A nanobody against LolA, residue by residue

The target is LolA from Parvibaculum, a carrier that ferries lipoproteins to the bacterial outer membrane. The site spans strands, loops and helical segments, mixing nonpolar side chains with charged ones.

Target sequence: MRRALLVGLTVVPLALPAQAATCPMPDEIREEAVTRSFTQERHIEGMSRPLKSEGVLRAEDGRIAWHMLKPFDVETVITAEGITEAVDGGAPQPVSAGPANMGAGIARAAAALMRGQWTELETIFDVSPPVILESGEWKIMLTPVQERMKSVLGTIMVRGCEDVTHVEIGGESGDRQVIEFAPADVAP

Starting nanobody: QVQLVESGGGLVQPGGSLRLSCAASRSIDLMVLVGWYRQAPGKERESVASHDRKNIEDYADSVKGRFTISRDNAKNTVYLQMNSLKPEDTAVYYCTTLGEYEINRSWGQGTQVTVSS

Structure prediction before any mutation:
Amino acid sequence: MRRALLVGLTVVPLALPAQAATCPMPDEIREEAVTRSFTQERHIEGMSRPLKSEGVLRAEDGRIAWHMLKPFDVETVITAEGITEAVDGGAPQPVSAGPANMGAGIARAAAALMRGQWTELETIFDVSPPVILESGEWKIMLTPVQERMKSVLGTIMVRGCEDVTHVEIGGESGDRQVIEFAPADVAP
Amino acid sequence: QVQLVESGGGLVQPGGSLRLSCAASRSIDLMVLVGWYRQAPGKERESVASHDRKNIEDYADSVKGRFTISRDNAKNTVYLQMNSLKPEDTAVYYCTTLGEYEINRSWGQGTQVTVSS
């Protein structure tokens, strides 16, 4: 009986994954002006596919513009004077700022976090302590302080690292909304 | 808030047709979704048909080829054309809409459809 030659197993060196730097805490994020592309998916119970849209968030100097670009062009502008909506580049029209306009709440929350406006954020929301995910990203929960807004909007989950990356809101009966922001260095 | 009022339900024989209407209190042109759900006695509410802003239609398998959703934005009205009706289509039919700025859908009070001999 001759021993079979052991075929040398070439050990391919496994490159250790490059560990990303620890994510900053969410209160360390500060942008003087925000411009972020986003995608939005609305998952509706009983539907086979989500509703998809795309847009841009712009925020600076007390003005927040939530500009949906696809499938339809709708720009929502939030200021101290109220909320307006412009369709297809038309004239802005006033819209309700009440509980029924909960999408404006999302835009305000995201803009405040990205701009480091924690005093404003905390007047609107109870902000949870950050939880660090396995990915190294932070996660916070935002719960509206006003009971009427809370009953409609629920609790918002926000996560990120150097930027806000995701916002998620649960709806009634298993409906939910997911917003994903492109990295800040990607032009719209 | 959007108020929704359904109409056009009633009693119909198997194989018959009905057209449901849903009048909205404000423009449906900007709704990201309009749709119809139904609830039979003792059952959970289920999706029947939906129509998004890209005019993409989605139907429950049980109604495909028999039911057609449509809308008339000028009249702020959503329709459900129901053909080849079967006894298992008996339910209360609810109109629903989802606005771009709303987390939760708006619902009508419902209209009864009864398919019986």

Every structure and outcome here is a computational prediction, untested by experiment. Numbering is sequential along each chain and follows no antibody scheme.

At the start, the binder's CDR1 lies against target I44, M47, L51 and V87, while CDR2 meets the target loops bearing R49, P71 and F72. CDR3 hydrogen-bonds through its backbone to target R42 and reaches L153, I169 and D175. Each round modifies the best design so far, the reference, and is compared with it.

Round 1 changes the binder's V to T at position 32 and L to F at position 98, and predicted binding is much weaker. In the reference, binder V32 rests on target L51 and binder L98 on target R42; the variant has no reliable placement. Either the added hydroxyl or the bulkier ring could be responsible.

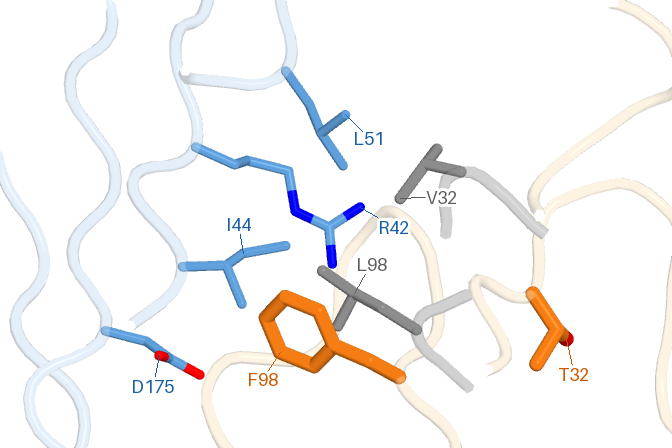
V to T at 32 and L to F at 98 (old side chains gray, new orange), with target R42, I44, L51 and D175 in blue. The close-ups each come from a single predicted structure, whose polar contacts are dashed; only those that persist from model to model count as bonds in the text.

Round 2, R to T at position 105, gives a large predicted loss. Binder R105 lies along target I44 and forms a salt bridge with D175. Threonine has neither the reach nor the charge, which may be why the binder's position becomes uncertain.

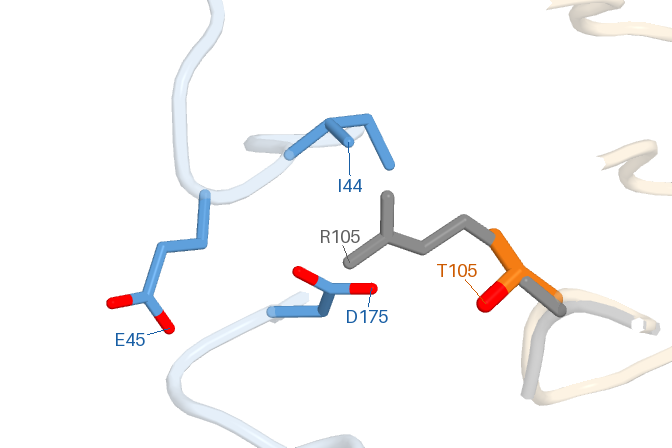
R to T at 105, superimposed on the reference pose near target I44, E45 and D175.

Round 3 combines L to S at position 30 with L to F at position 33. Predicted binding is stronger, and both changes enter the reference. Binder L30 touches target V87, whereas serine finds no steady partner. Binder F33 keeps the leucine's contacts with target I44 and M47, though not L51. Elsewhere, binder L98 picks up target I44, and binder D58 loses its hydrogen bonds to target S48. An aromatic ring plausibly suits this nonpolar patch, but neither change can be credited alone.

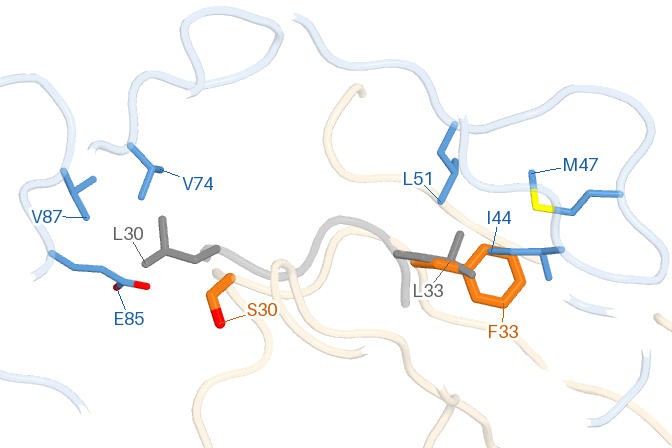
L to S at 30 and L to F at 33, with target I44, M47, L51 and V87.

In round 4, L to Y at position 98 and I to N at position 103 make predicted binding far weaker. Binder L98 sits against target R42 and I44, and binder I103 among target M102, L153 and I169. The variant cannot be placed with confidence. An amide seems poorly suited to that greasy cluster, and tyrosine may crowd its neighbours, but the effects are inseparable here.

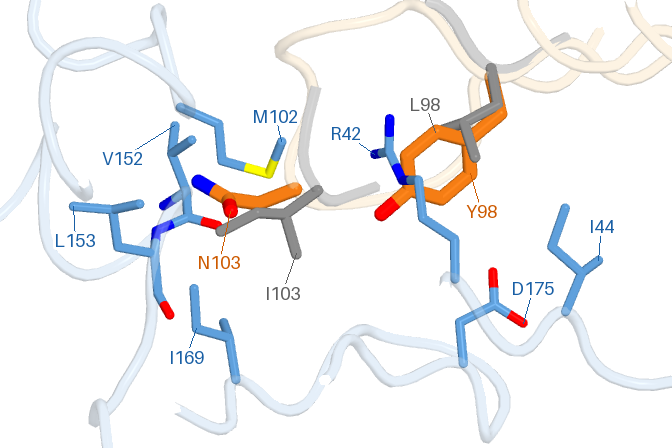
L to Y at 98 and I to N at 103, overlaid on the reference pose with target R42, I44, M102, L153 and I169.

Round 5 tries R to Y at position 105, at a large predicted loss. No dependable pose emerges. Tyrosine could in principle cover target I44, but it cannot form the salt bridge to D175, so bulk alone appears not to replace arginine.

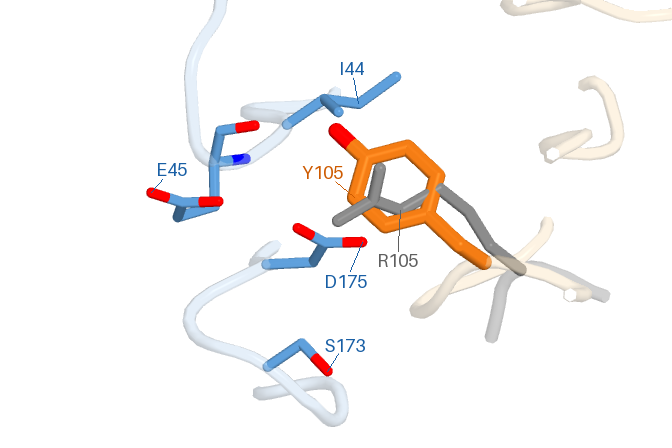
R to Y at 105, set on the reference pose beside target I44, S173 and D175.

Round 6 changes L to I at position 98, and predicted binding is much weaker. The leucine contacts target R42 and I44; with its isomer, the pose is unresolved. Since size and hydrophobicity hardly differ, shape is the likely issue, as isoleucine branches right beside the backbone.

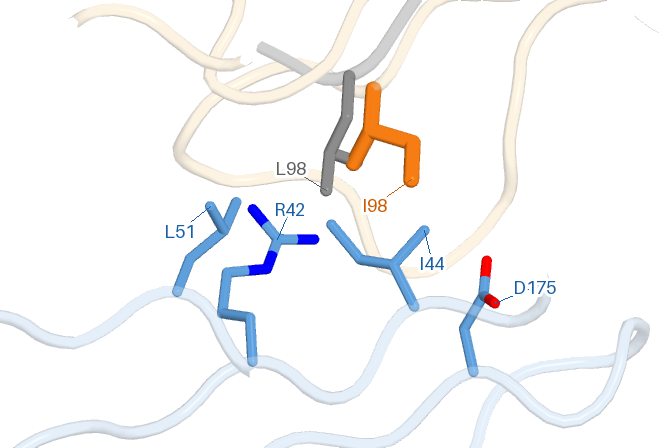
L to I at 98, among target R42, I44, L51 and D175.

With R to V at position 105, round 7 brings a large predicted loss. Valine is short and uncharged, and no trustworthy arrangement replaces the arginine's contacts with target I44 and D175. Together with threonine and tyrosine, it suggests that this position needs a long, positive side chain.

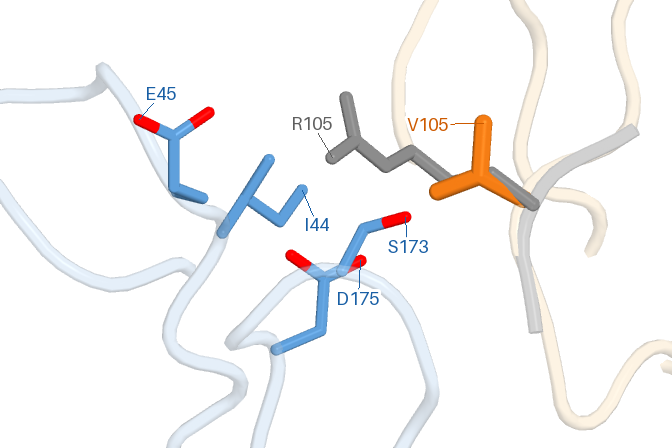
R to V at 105, superimposed on the reference pose with target I44, S173 and D175.

Round 8 changes S to D at position 50, and predicted binding is weaker. Serine only grazes target M47, and aspartate only grazes M47 and R49, so the contacts do not explain the loss.

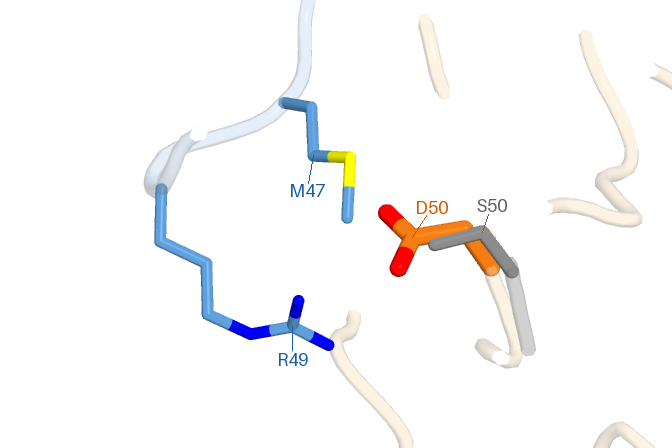
S to D at 50, near target M47 and R49.

Round 9, R to L at position 53, leaves predicted binding about the same. Arginine leans on target F72, and leucine on both F72 and P71, while binder K54 loses its own contact with P71. Gains and losses across the interface may cancel, and the reference keeps arginine.

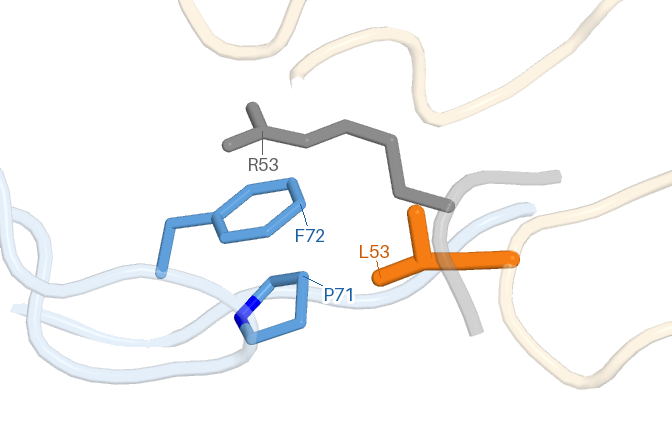
R to L at 53, beside target P71 and F72.

Round 10 changes S to K at position 50, and the predicted loss is large. Serine merely brushes target M47, yet lysine leaves the complex without a reliable pose. Considering aspartate too, this spot may have little tolerance for extra size or either charge.

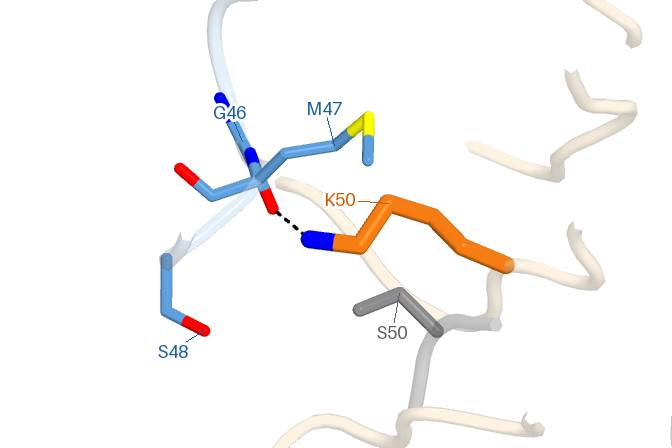
S to K at 50, with target G46, M47 and S48.

Round 11 pairs Y to L at position 101 with E to I at position 102, and predicted binding is essentially unchanged. Binder Y101 hydrogen-bonds to target T76, E85 and M102; leucine instead nestles against W66, T76 and A104. Binder position 102 loses its backbone hydrogen bond to target R42 and scarcely meets the target. The pose shifts, and binder R26 gains a salt bridge to target E85, perhaps offsetting the losses. Neither change is kept.

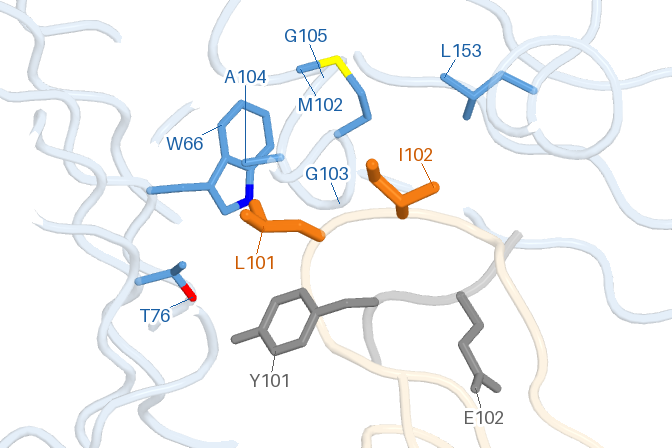
Y to L at 101 and E to I at 102, with target W66, T76, G103 and A104.

Round 12, K to L at position 54, yields a predicted gain and becomes the reference. Lysine touches target P71 alone, whereas leucine covers P71 and F72. Binder S50 and D58 also settle against target M47. A nonpolar side chain probably matches the proline and phenylalanine rings better than a charged one.

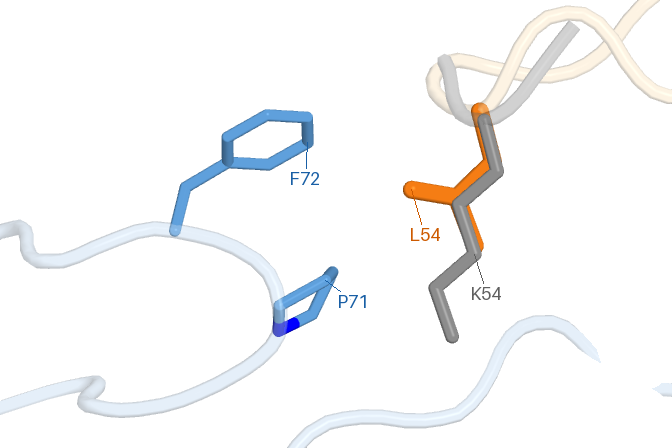
K to L at 54, next to target P71 and F72.

In round 13, R to V at position 53 weakens predicted binding. Valine adds target P71 to the arginine's contact with F72, but binder L54 loses both, so the neighbours may compete for one surface. Leucine at 53 is neutral in round 9, but beside binder K54, so either shape or context could account for the difference.

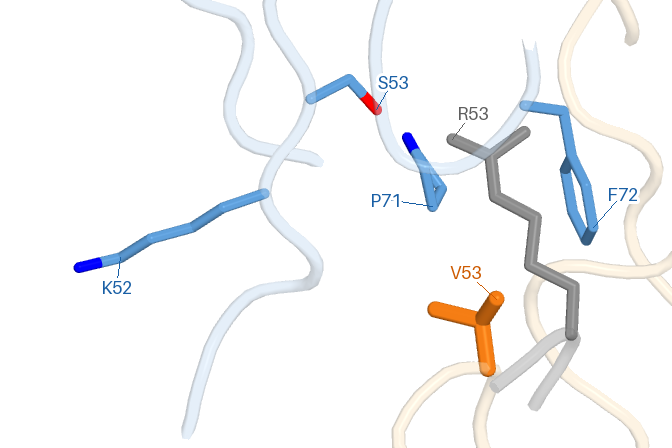
R to V at 53, with target K52, S53, P71 and F72.

Round 14 changes E to P at position 100. Predicted binding is stronger, and the proline joins the reference. The backbone hydrogen bond to target R42 survives, and the ring adds contacts with target M68 and V74. The pose shifts, bringing binder R26 to target E85 and V95 and binder S30 to target V74, while binder L54 leaves target F72. The gain may reflect nonpolar packing, removal of a charge or a stiffer loop.

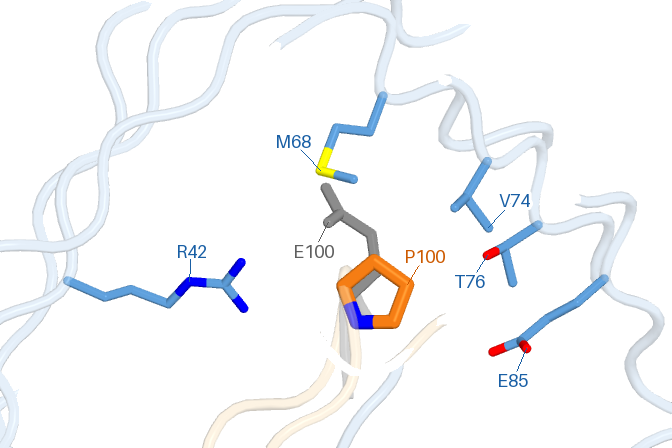
E to P at 100, with the old binder overlaid on the new pose near target R42, M68 and V74.

Round 15 tries P to V at position 100, and predicted binding holds about level. Valine makes the same contacts with target R42, M68 and V74, which suggests that a compact nonpolar side chain matters more than proline's rigidity. Proline stays.

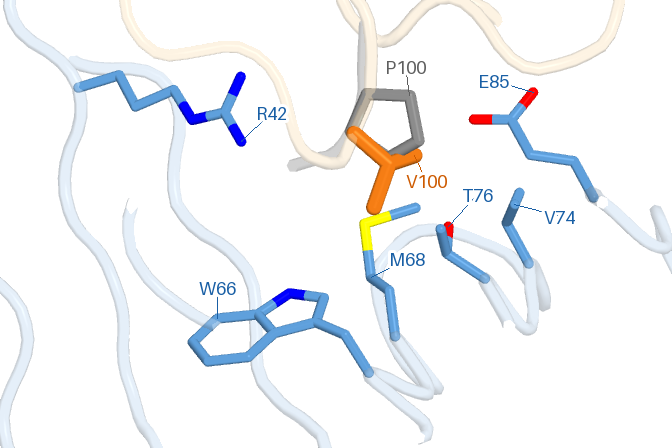
P to V at 100, among target R42, W66, M68 and V74.

Round 16, D to H at position 58, makes little difference to predicted binding. In the current reference, the aspartate again hydrogen-bonds to the side chain and backbone of target S48. Histidine rests on target M47 instead, and binder E102 regains its backbone bond to target R42. The trade appears even, and aspartate is retained.

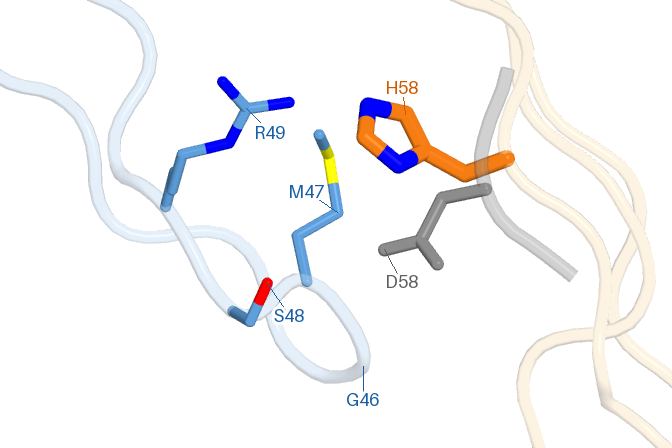
D to H at 58, along target G46, M47, S48 and R49.

The best design is the one from round 14, with predicted binding much stronger than at the start and a confidently modelled interface. It carries L to S at position 30, L to F at position 33, K to L at position 54 and E to P at position 100.

Final sequence: QVQLVESGGGLVQPGGSLRLSCAASRSIDSMVFVGWYRQAPGKERESVASHDRLNIEDYADSVKGRFTISRDNAKNTVYLQMNSLKPEDTAVYYCTTLGPYEINRSWGQGTQVTVSS

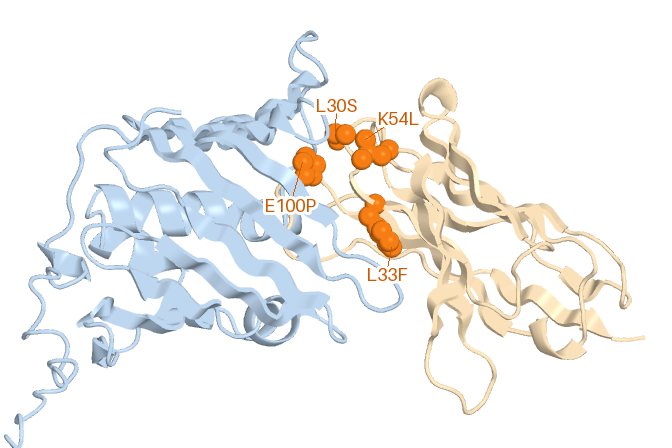
The final complex, with the target pale blue, the binder pale orange and the changed side chains as orange spheres.

For this target, the predictions favor a CDR3 whose backbone hydrogen-bonds to target R42, with leucine at binder position 98 against that same residue and arginine at 105 spanning target I44 and D175. They favor a compact nonpolar residue, proline or valine, at binder position 100 over target M68 and V74, and leucine at 54 by target P71. Phenylalanine at 33, on target I44, M47 and L51, is supported only together with serine at 30. Binder I103 occupies a nonpolar cluster, though it is never changed alone.

There is some predicted latitude in the binder at position 58, and at 101 and 102 changed together. The predictions argue against uncharged replacements at 105, isoleucine and possibly aromatics at 98, aspartate or lysine at 50, and valine at 53 beside leucine at 54.